# Side chains at the interface of a minibinder and a dienelactone hydrolase family protein

The target was a bacterial dienelactone hydrolase family protein.

Target sequence: MAKTQCPMPNSALPNSQFGFCLGGKMAYLMAARSDADCNVSYYGVTIENNLDESDNIQKPLLMHIAEQDQFVSPEVQEQIKNALSSNPAIAIHSYPGVNHAFARIGGEPYVADAAELANNRTIEFFQAYL

Starting minibinder: QRYRPKSLEDRQRILERIARRQGKLLPPSDFNEDDPEDMEKAKEALEKDLPEAFERAERLSESEGPESVEFVLEKDDDGRYRLRVRPV

Structure prediction before any mutation:
Amino acid sequence: MAKTQCPMPNSALPNSQFGFCLGGKMAYLMAARSDADCNVSYYGVTIENNLDESDNIQKPLLMHIAEQDQFVSPEVQEQIKNALSSNPAIAIHSYPGVNHAFARIGGEPYVADAAELANNRTIEFFQAYL
Amino acid sequence: QRYRPKSLEDRQRILERIARRQGKLLPPSDFNEDDPEDMEKAKEALEKDLPEAFERAERLSESEGPESVEFVLEKDDDGRYRLRVRPV
């Protein structure tokens, strides 16, 4: 009864807090465009196209970057890090020696040590901000 | 730190459950993110359709609530992708 008596505030956009690949791009955009409490991006692609929105990011964003990502060149990775490093809401971790989708269990790119590290960081991040 | 193989698997399952609820870009089942040509097609479609998809998602979320909307990447018979928004 009590929980149904007050309207819950609605976000203007769907709440996206956690995504991989193309979903990692969407997590970045949700951080820039929505009121989600926190967001996590794993090896997002095409993030470089929206770096001009980085000043809109006020809620915590955690990003996991694969240093050997075949879809995100080292130059693009540097561009992303340079554009986002001044925003205190954004935490970025780079993972040496791993390709795109290194955290996808059962996938060919999967690397257990890097995936475990990224996933532990994500759990700690959610524990801090959710 | 403590060694907990079952705990590691439990953490992975927790993250997968969160991902199903939060990171709502639903690719078609035959999307192959390991294939550079397929990835390029999907990236191009996402970038092309993104403005309209966000406008539609905002309208639906305002009228229906934020958990009523999902982004879907669809693949047609010609192998082309489109980013759509649909009610859940």

All structures and binding effects described here are computed predictions, not experimental findings.

## The second helix and the long loop before it

The binder was first changed by p.Leu8Arg and p.Glu47His. What followed for predicted binding was severe impairment, with no reliable placement on the target. Leu8, in the first helix, had made no lasting contact. Glu47, in the second, had formed a salt bridge with target Lys25 and hydrogen bonds with target Thr46 and Asn49. Histidine has no negative charge to offer the lysine, making it the likelier culprit. The starting sequence remained the working design.

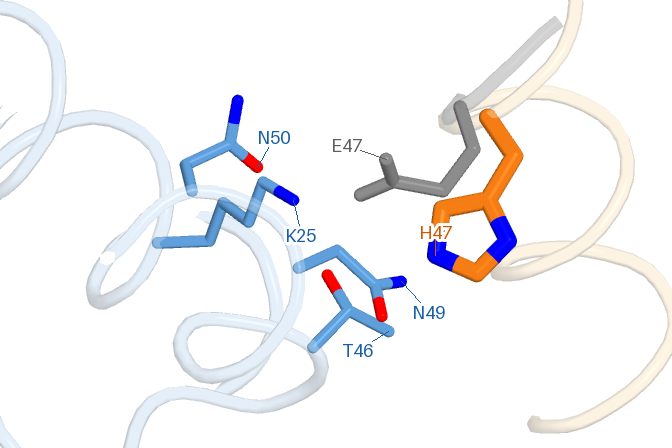
The p.Glu47His site, with the old side chain gray, the new one orange, and target Lys25, Thr46, Asn49 and Asn50 blue. In every panel, a dashed line is a polar contact in that particular model; only those that persist from model to model count as bonds in the text.

The next mutant carried p.Glu47Gln and p.Phe54Leu. The predicted call was much weaker binding, again without a trustworthy complex. Glutamine can hydrogen-bond but, like histidine, lacks the carboxylate. Further along the helix, Phe54 had covered target Met26, Leu29, Met30 and Arg33, a broad patch for the smaller leucine to fill. Either loss could have been responsible.

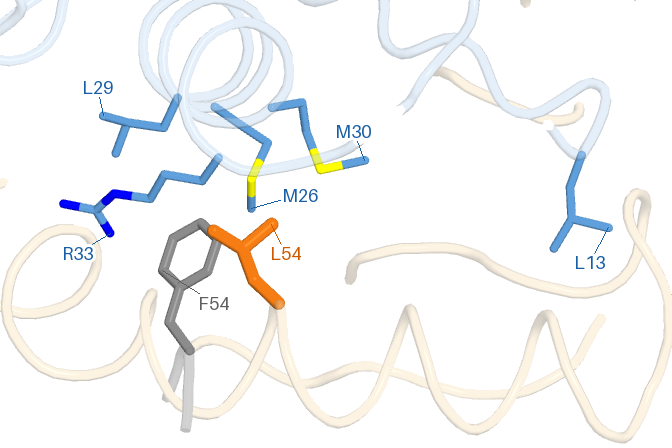
The p.Phe54Leu site with target Met26, Leu29, Met30 and Arg33.

When p.Leu25Glu and p.Glu58Val were examined, modelled binding was greatly diminished and the binder's position became uncertain. Leu25, in the long loop, had rested against target Leu22, Gly23 and Met26, whereas Glu58 had no stable partner. Burying a carboxylate on that nonpolar surface would cost it its surrounding water, a plausible explanation.

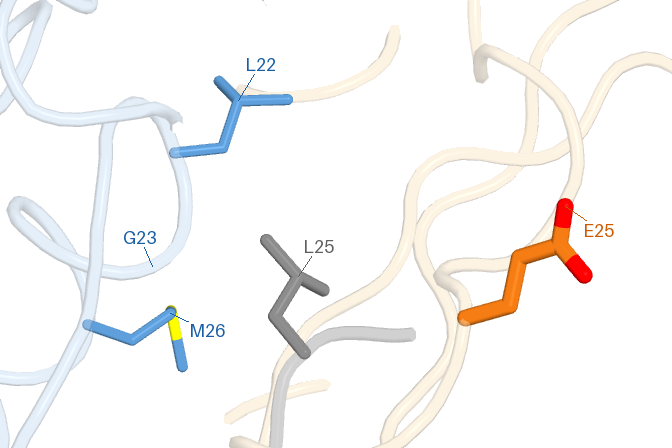
The p.Leu25Glu mutant overlaid on the earlier pose, with target Leu22, Gly23 and Met26.

The loop substitutions p.Lys24Val and p.Glu67Asp seemed to help predicted binding greatly. Lys24 had made no persistent contact, but Val24 nestled against target Gln17, Gly23, Met26 and Met30, and its backbone hydrogen-bonded to that of target Phe18. Asp67, replacing an unengaged glutamate, only grazed target Pro14. The binder shifted, bringing its Ile14 onto target Phe126, its Ile18 onto Thr122 and its Arg21 onto Phe20. Valine is nonpolar and favors an extended backbone, so it probably suited this site, although it was not tested alone. This mutant became the working design.

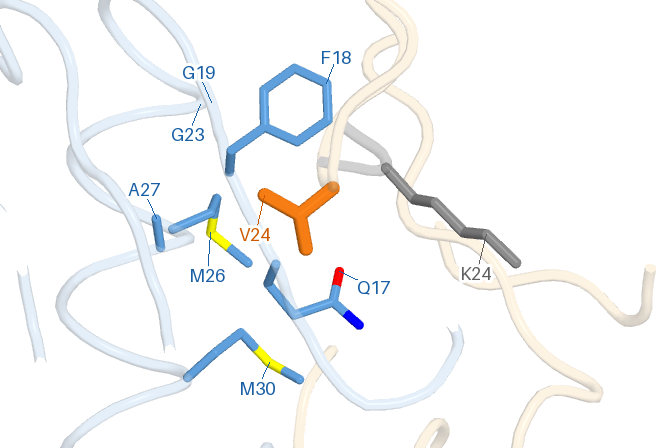
The p.Lys24Val site with target Gln17, Phe18, Gly23, Met26 and Met30.

## The first helix and the loop contacts

For p.Leu15Tyr with p.Gly23Trp, the forecast was probable severe impairment. Tyr15, in the first helix, kept leucine's contact with target Ile123. Loop residue Gly23 had only brushed target Phe18, while Trp23 reached target Met30 and made a backbone-mediated hydrogen bond to Gln17. However, the binder moved, and its Ile18 and Arg21 left target Thr122 and Phe20. Extra bulk, or the loss of glycine's flexibility, may have disturbed the fit.

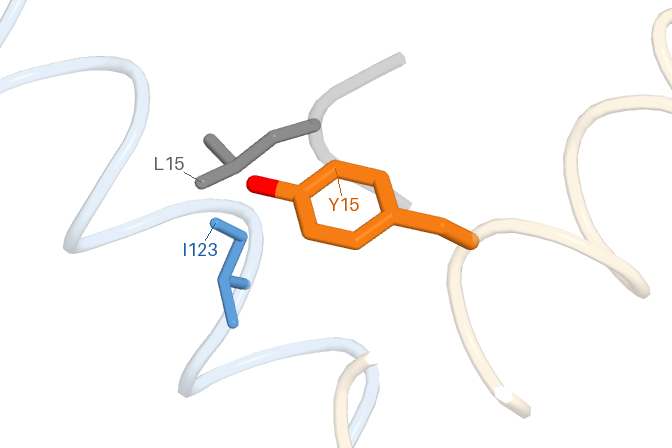
The p.Leu15Tyr site beside target Ile123, with the old binder overlaid on the new pose.

The working design was next changed by p.Asp34Phe and p.Lys43Arg. What followed was a large drop in predicted binding. Phe34, in the loop, spread over target Gln70, Phe71, His100, Ala101 and Pro109 but gave up aspartate's salt bridge with target Arg104. In the second helix, Arg43 kept lysine's contacts with target Leu22 and Thr46 but missed Val45. The pose also shifted. The added aromatic surface apparently could not repay these losses.

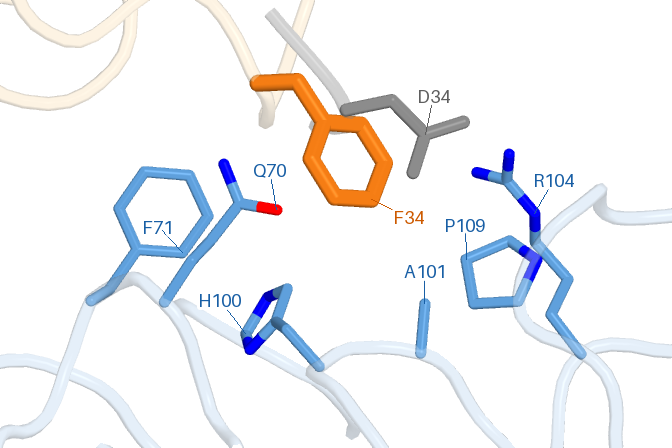
The p.Asp34Phe site with target Gln70, Phe71, His100, Arg104 and Pro109.

Another mutant combined p.Ile14Val and p.Arg21Glu. The predicted call was essentially unchanged binding. In a shifted pose, Val14 kept target Phe126 and exchanged Ile123 for Phe18. Glu21, like the arginine, lay against target Phe20 and Arg104, and it added a hydrogen bond to the backbone of target Ile105. Meanwhile binder Val24 lost target Met30. Gains and losses may have cancelled, and the working design was retained.

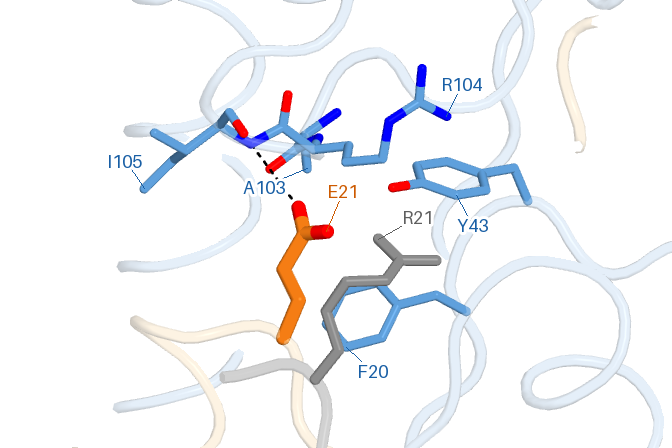
The p.Arg21Glu site with target Phe20, Arg104 and Ile105.

When the loop substitutions p.Lys6Ser and p.Glu33Asp were examined, computed binding was sharply diminished. Ser6 lost lysine's contact with target Gln127. Asp33 preserved the salt bridge to target Arg104 and touched His100, but no longer met Cys21 or Ala101. Binder Phe31 also came away from target Leu22. Aspartate is one carbon shorter than glutamate, so reach may have mattered as well as charge.

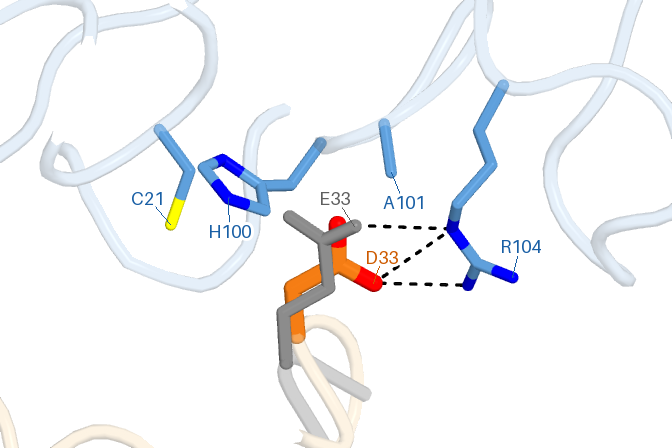
The p.Glu33Asp site with target Cys21, His100, Ala101 and Arg104.

In the first helix, p.Arg11Ala and p.Arg17Gln seemed to hurt predicted binding, clearly though less drastically. Arg11 had hydrogen-bonded to target Asn120 and leaned on Ile123, both of which alanine scarcely reached. Gln17 abandoned arginine's contacts with target Leu13 and Phe18, and the binder repositioned. Arginine's long stem can serve as a nonpolar surface, which the shorter replacements probably could not match.

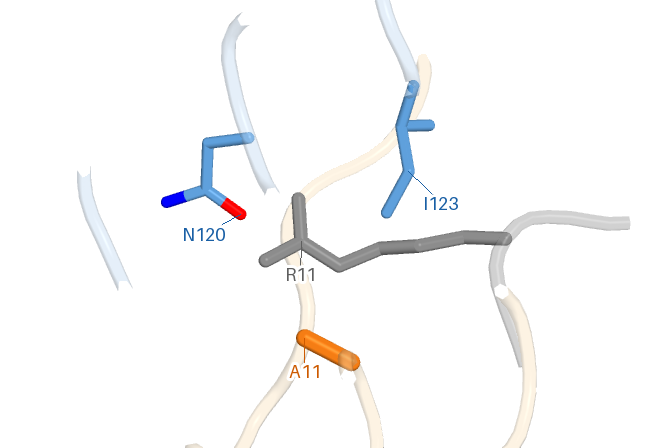
The p.Arg11Ala site beside target Asn120 and Ile123, with the old binder overlaid on the new pose.

## The rim of the interface

For p.Glu58Arg with p.Val69Phe, the forecast was a probable, clear improvement. Neither residue at position 58, in the second helix, held a lasting target contact. In the first strand, Phe69 just skimmed target Met30, which valine had not engaged, while binder Val24 lost that methionine. These contacts did not explain the gain, and neither substitution could be credited alone. Both were carried into the new working design.

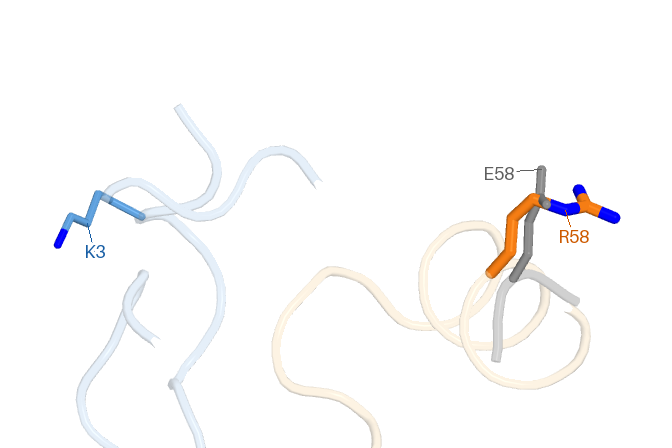
The p.Glu58Arg site with target Lys3.

This binder was then changed by p.Gln22Asn and p.Leu73Glu. What followed for modelled binding was heavy impairment. Asn22, in the loop, traded a faint contact with target Phe18 for a hydrogen bond to Ser16. Glu73, in the first strand, hovered by target Leu22, as leucine had, and by Gly23. The binder shifted, its Ile14 leaving target Phe126 and its Arg21 leaving Phe20 and Arg104. A charge beside that nonpolar patch may have been unwelcome.

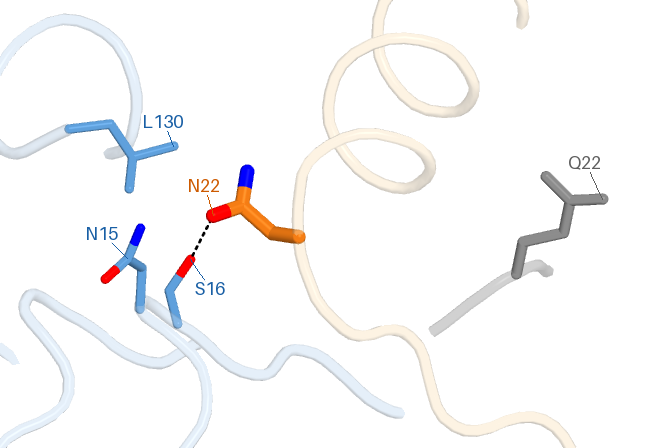
The p.Gln22Asn site beside target Asn15, Ser16 and Leu130, with the old binder overlaid on the new pose.

The following mutant carried p.Ser7Thr and p.Leu25Tyr. The predicted call was greatly reduced binding. Thr7, in the opening loop, lost serine's marginal contact with target Gln127. Tyr25 met the same target residues as leucine, but the pose changed and neighboring Val24 lifted off target Gly23, Met26 and Ala27. The larger ring may have propped the loop away. Together with the glutamate mutant, this suggested a preference for a moderately sized nonpolar residue at position 25.

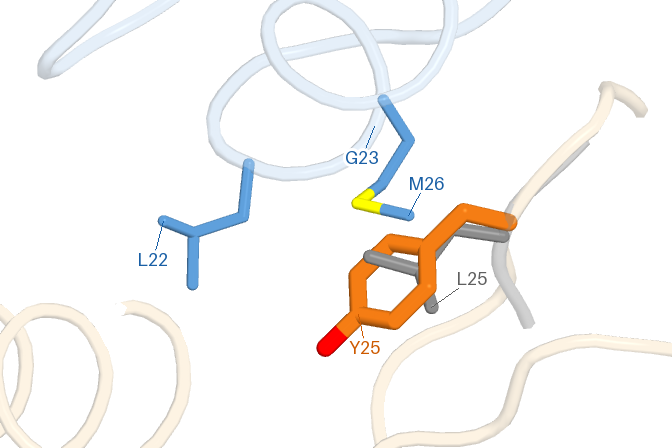
The p.Leu25Tyr site with target Leu22, Gly23 and Met26.

When p.Arg17Asn and p.Phe69Thr were examined, expected binding was strongly diminished. Asn17 lost target Leu13 and kept only a trace of the contact with Phe18, while Thr69 no longer reached target Met30. As with glutamine earlier, shortening position 17 may have uncovered a useful nonpolar patch, although removing the ring at 69 could also have contributed.

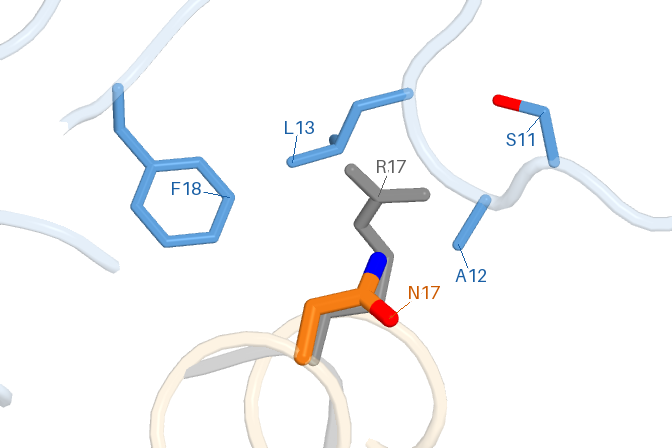
The p.Arg17Asn site with target Ser11, Ala12, Leu13 and Phe18.

The pair p.Asp34Trp and p.Ala42Val seemed to hurt predicted binding badly. Trp34 stayed against target Pro109 and made a backbone-mediated hydrogen bond to Gln70, but the salt bridge to target Arg104 vanished and binder Arg21 sat close to that like charge. Val42, in the second helix, touched target Leu22 more fully than alanine had, yet binder Phe31 lost both Leu22 and Cys21. Both aromatic replacements of Asp34 thus hinted that its charge was valuable.

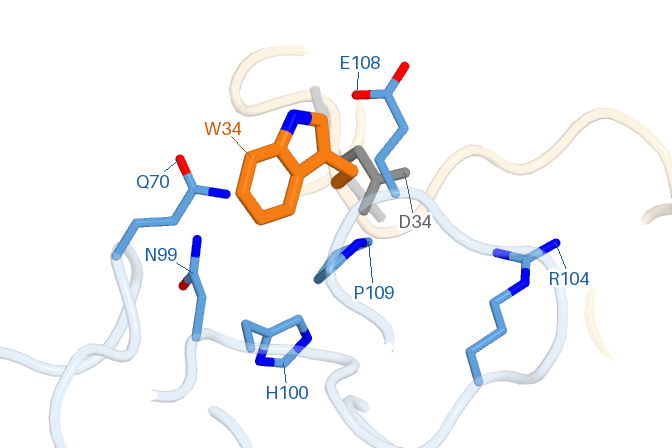
The p.Asp34Trp site with target Gln70, His100, Arg104 and Pro109.

## The nonpolar faces of the helices

For p.Ile14Lys with p.Leu73Lys, the forecast was probable severe impairment, and no dependable complex emerged. Ile14 had sat against target Ile123 and Phe126, and Leu73 at the edge of target Leu22. Both substitutions put charge beside nonpolar surface. Position 73 had now fared poorly with either sign of charge, though never on its own.

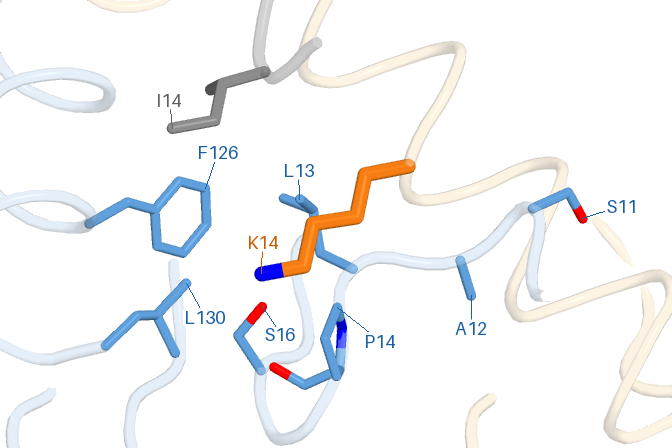
The p.Ile14Lys mutant overlaid on the earlier pose, with target Leu13, Pro14, Phe126 and Leu130.

The binder was also changed by p.Gln22Met and p.Leu46Trp. What followed was a steep fall in predicted binding, with the placement unresolved. Gln22 had been peripheral, but Leu46 had fitted against target Leu22 and Met26 at the center of the interface. Tryptophan was plausibly too large for that space.

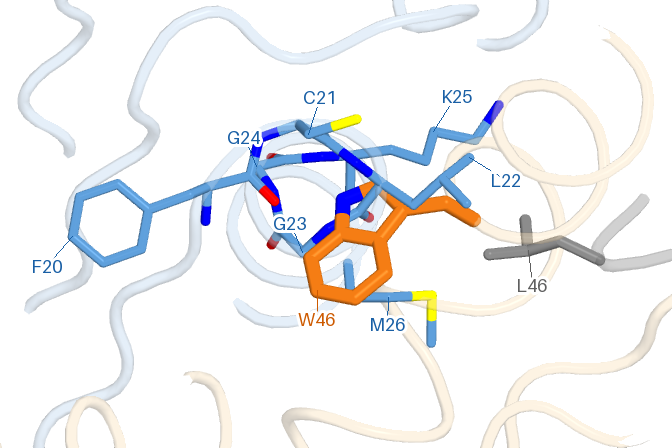
The p.Leu46Trp mutant overlaid on the earlier pose, with target Leu22, Lys25 and Met26.

A further mutant combined p.Ile14Phe and p.Met39Ile. The predicted call was far weaker binding, without a credible arrangement. Met39, in the second helix, had extended to target Cys21, Phe71 and His100, which a shorter, branched isoleucine might not manage. Position 14 had accommodated valine but neither lysine nor phenylalanine in these pairings, consistent with a preference for compact aliphatic residues.

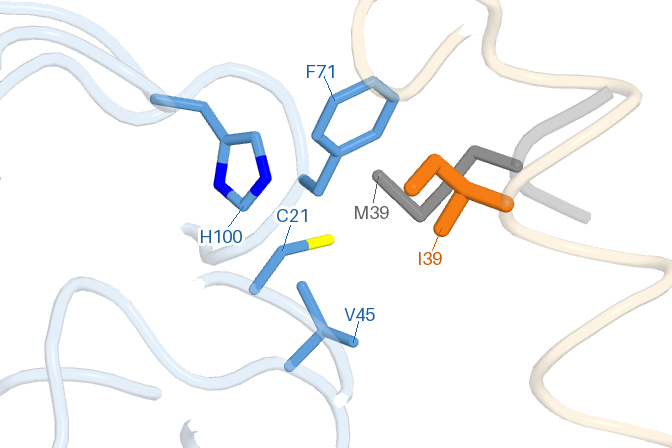
The p.Met39Ile site with target Cys21, Val45, Phe71 and His100.

When p.Arg2Glu and p.Lys43Val were examined, modelled binding was greatly diminished. Glu2, near the N-terminus, lost arginine's glancing contact with target Lys3. Val43 kept target Leu22 and Thr46 but, like arginine at this position, missed Val45. Binder Met39 took up that contact, while Leu15 left target Ile123 and Arg21 left Phe20 and Arg104. Lysine's slender, flexible chain may have fitted better than either replacement.

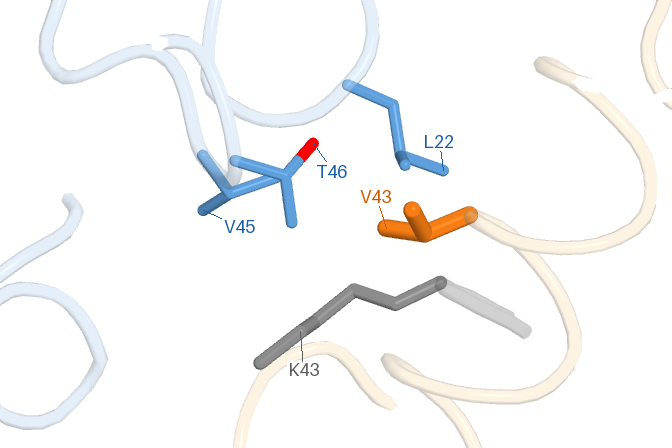
The p.Lys43Val site with target Leu22, Val45 and Thr46.

The pair p.Ala42Ile and p.Phe54His seemed to hurt predicted binding severely, leaving the complex poorly defined. Isoleucine, like valine before it, may have crowded the spot where Ala42 lightly met target Leu22. Histidine is smaller and more polar than phenylalanine and, like leucine, may have covered the target's Met26, Leu29 and Met30 inadequately.

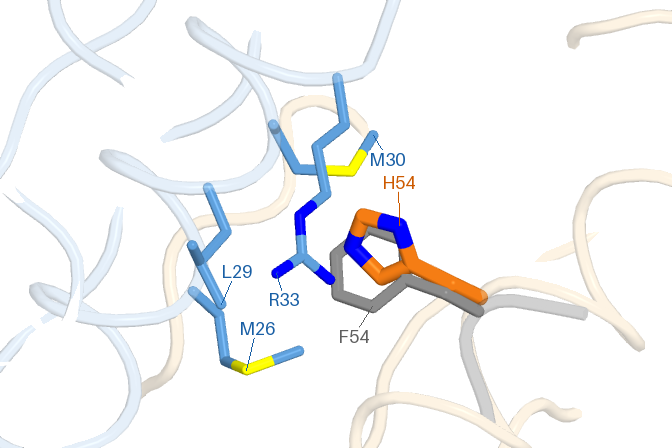
The p.Phe54His mutant overlaid on the earlier pose, with target Met26, Leu29, Met30 and Arg33.

## The interface as a whole

The best design carried p.Lys24Val, p.Glu58Arg, p.Glu67Asp and p.Val69Phe. It was predicted to bind far better than the starting binder, with a confidently modelled interface.

Final minibinder: QRYRPKSLEDRQRILERIARRQGVLLPPSDFNEDDPEDMEKAKEALEKDLPEAFERARRLSESEGPDSFEFVLEKDDDGRYRLRVRPV

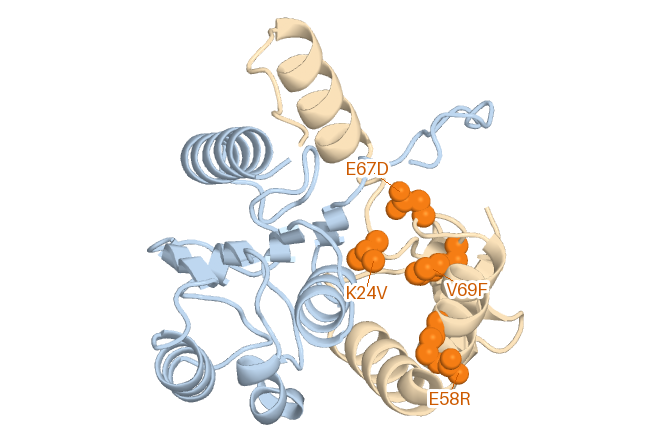
The final complex, with the target pale blue, the binder pale orange and the side chains that differ from the start as orange spheres.

Because substitutions came in pairs, preferences at single positions remain inferences. The predictions favored a close-fitting nonpolar cover for the target helix running from Leu22 to Met30, supplied by binder Val24, Leu25, Phe31, Leu46, Leu50, Phe54 and Phe71, with Val24 also pairing its backbone with target Phe18. In the binder's first helix, they favored aliphatic residues at 14, 15 and 18, facing target Thr122, Ile123 and Phe126, and long arginines at 11 and 17. In the second, they favored flexible Met39 and Lys43 and a small Ala42.

Around this core, the predictions favored binder carboxylates opposite the target's positive charges: Glu47 for Lys25, and Glu33 and Asp34 for Arg104. They also favored Arg58 and Phe69 together, for reasons the contacts left unclear. They argued against removing those carboxylates or shortening Glu33, placing charge at binder positions 14, 25 or 73, and adding bulk at snug sites such as 25, 42 and 46, even where a larger side chain offered more surface.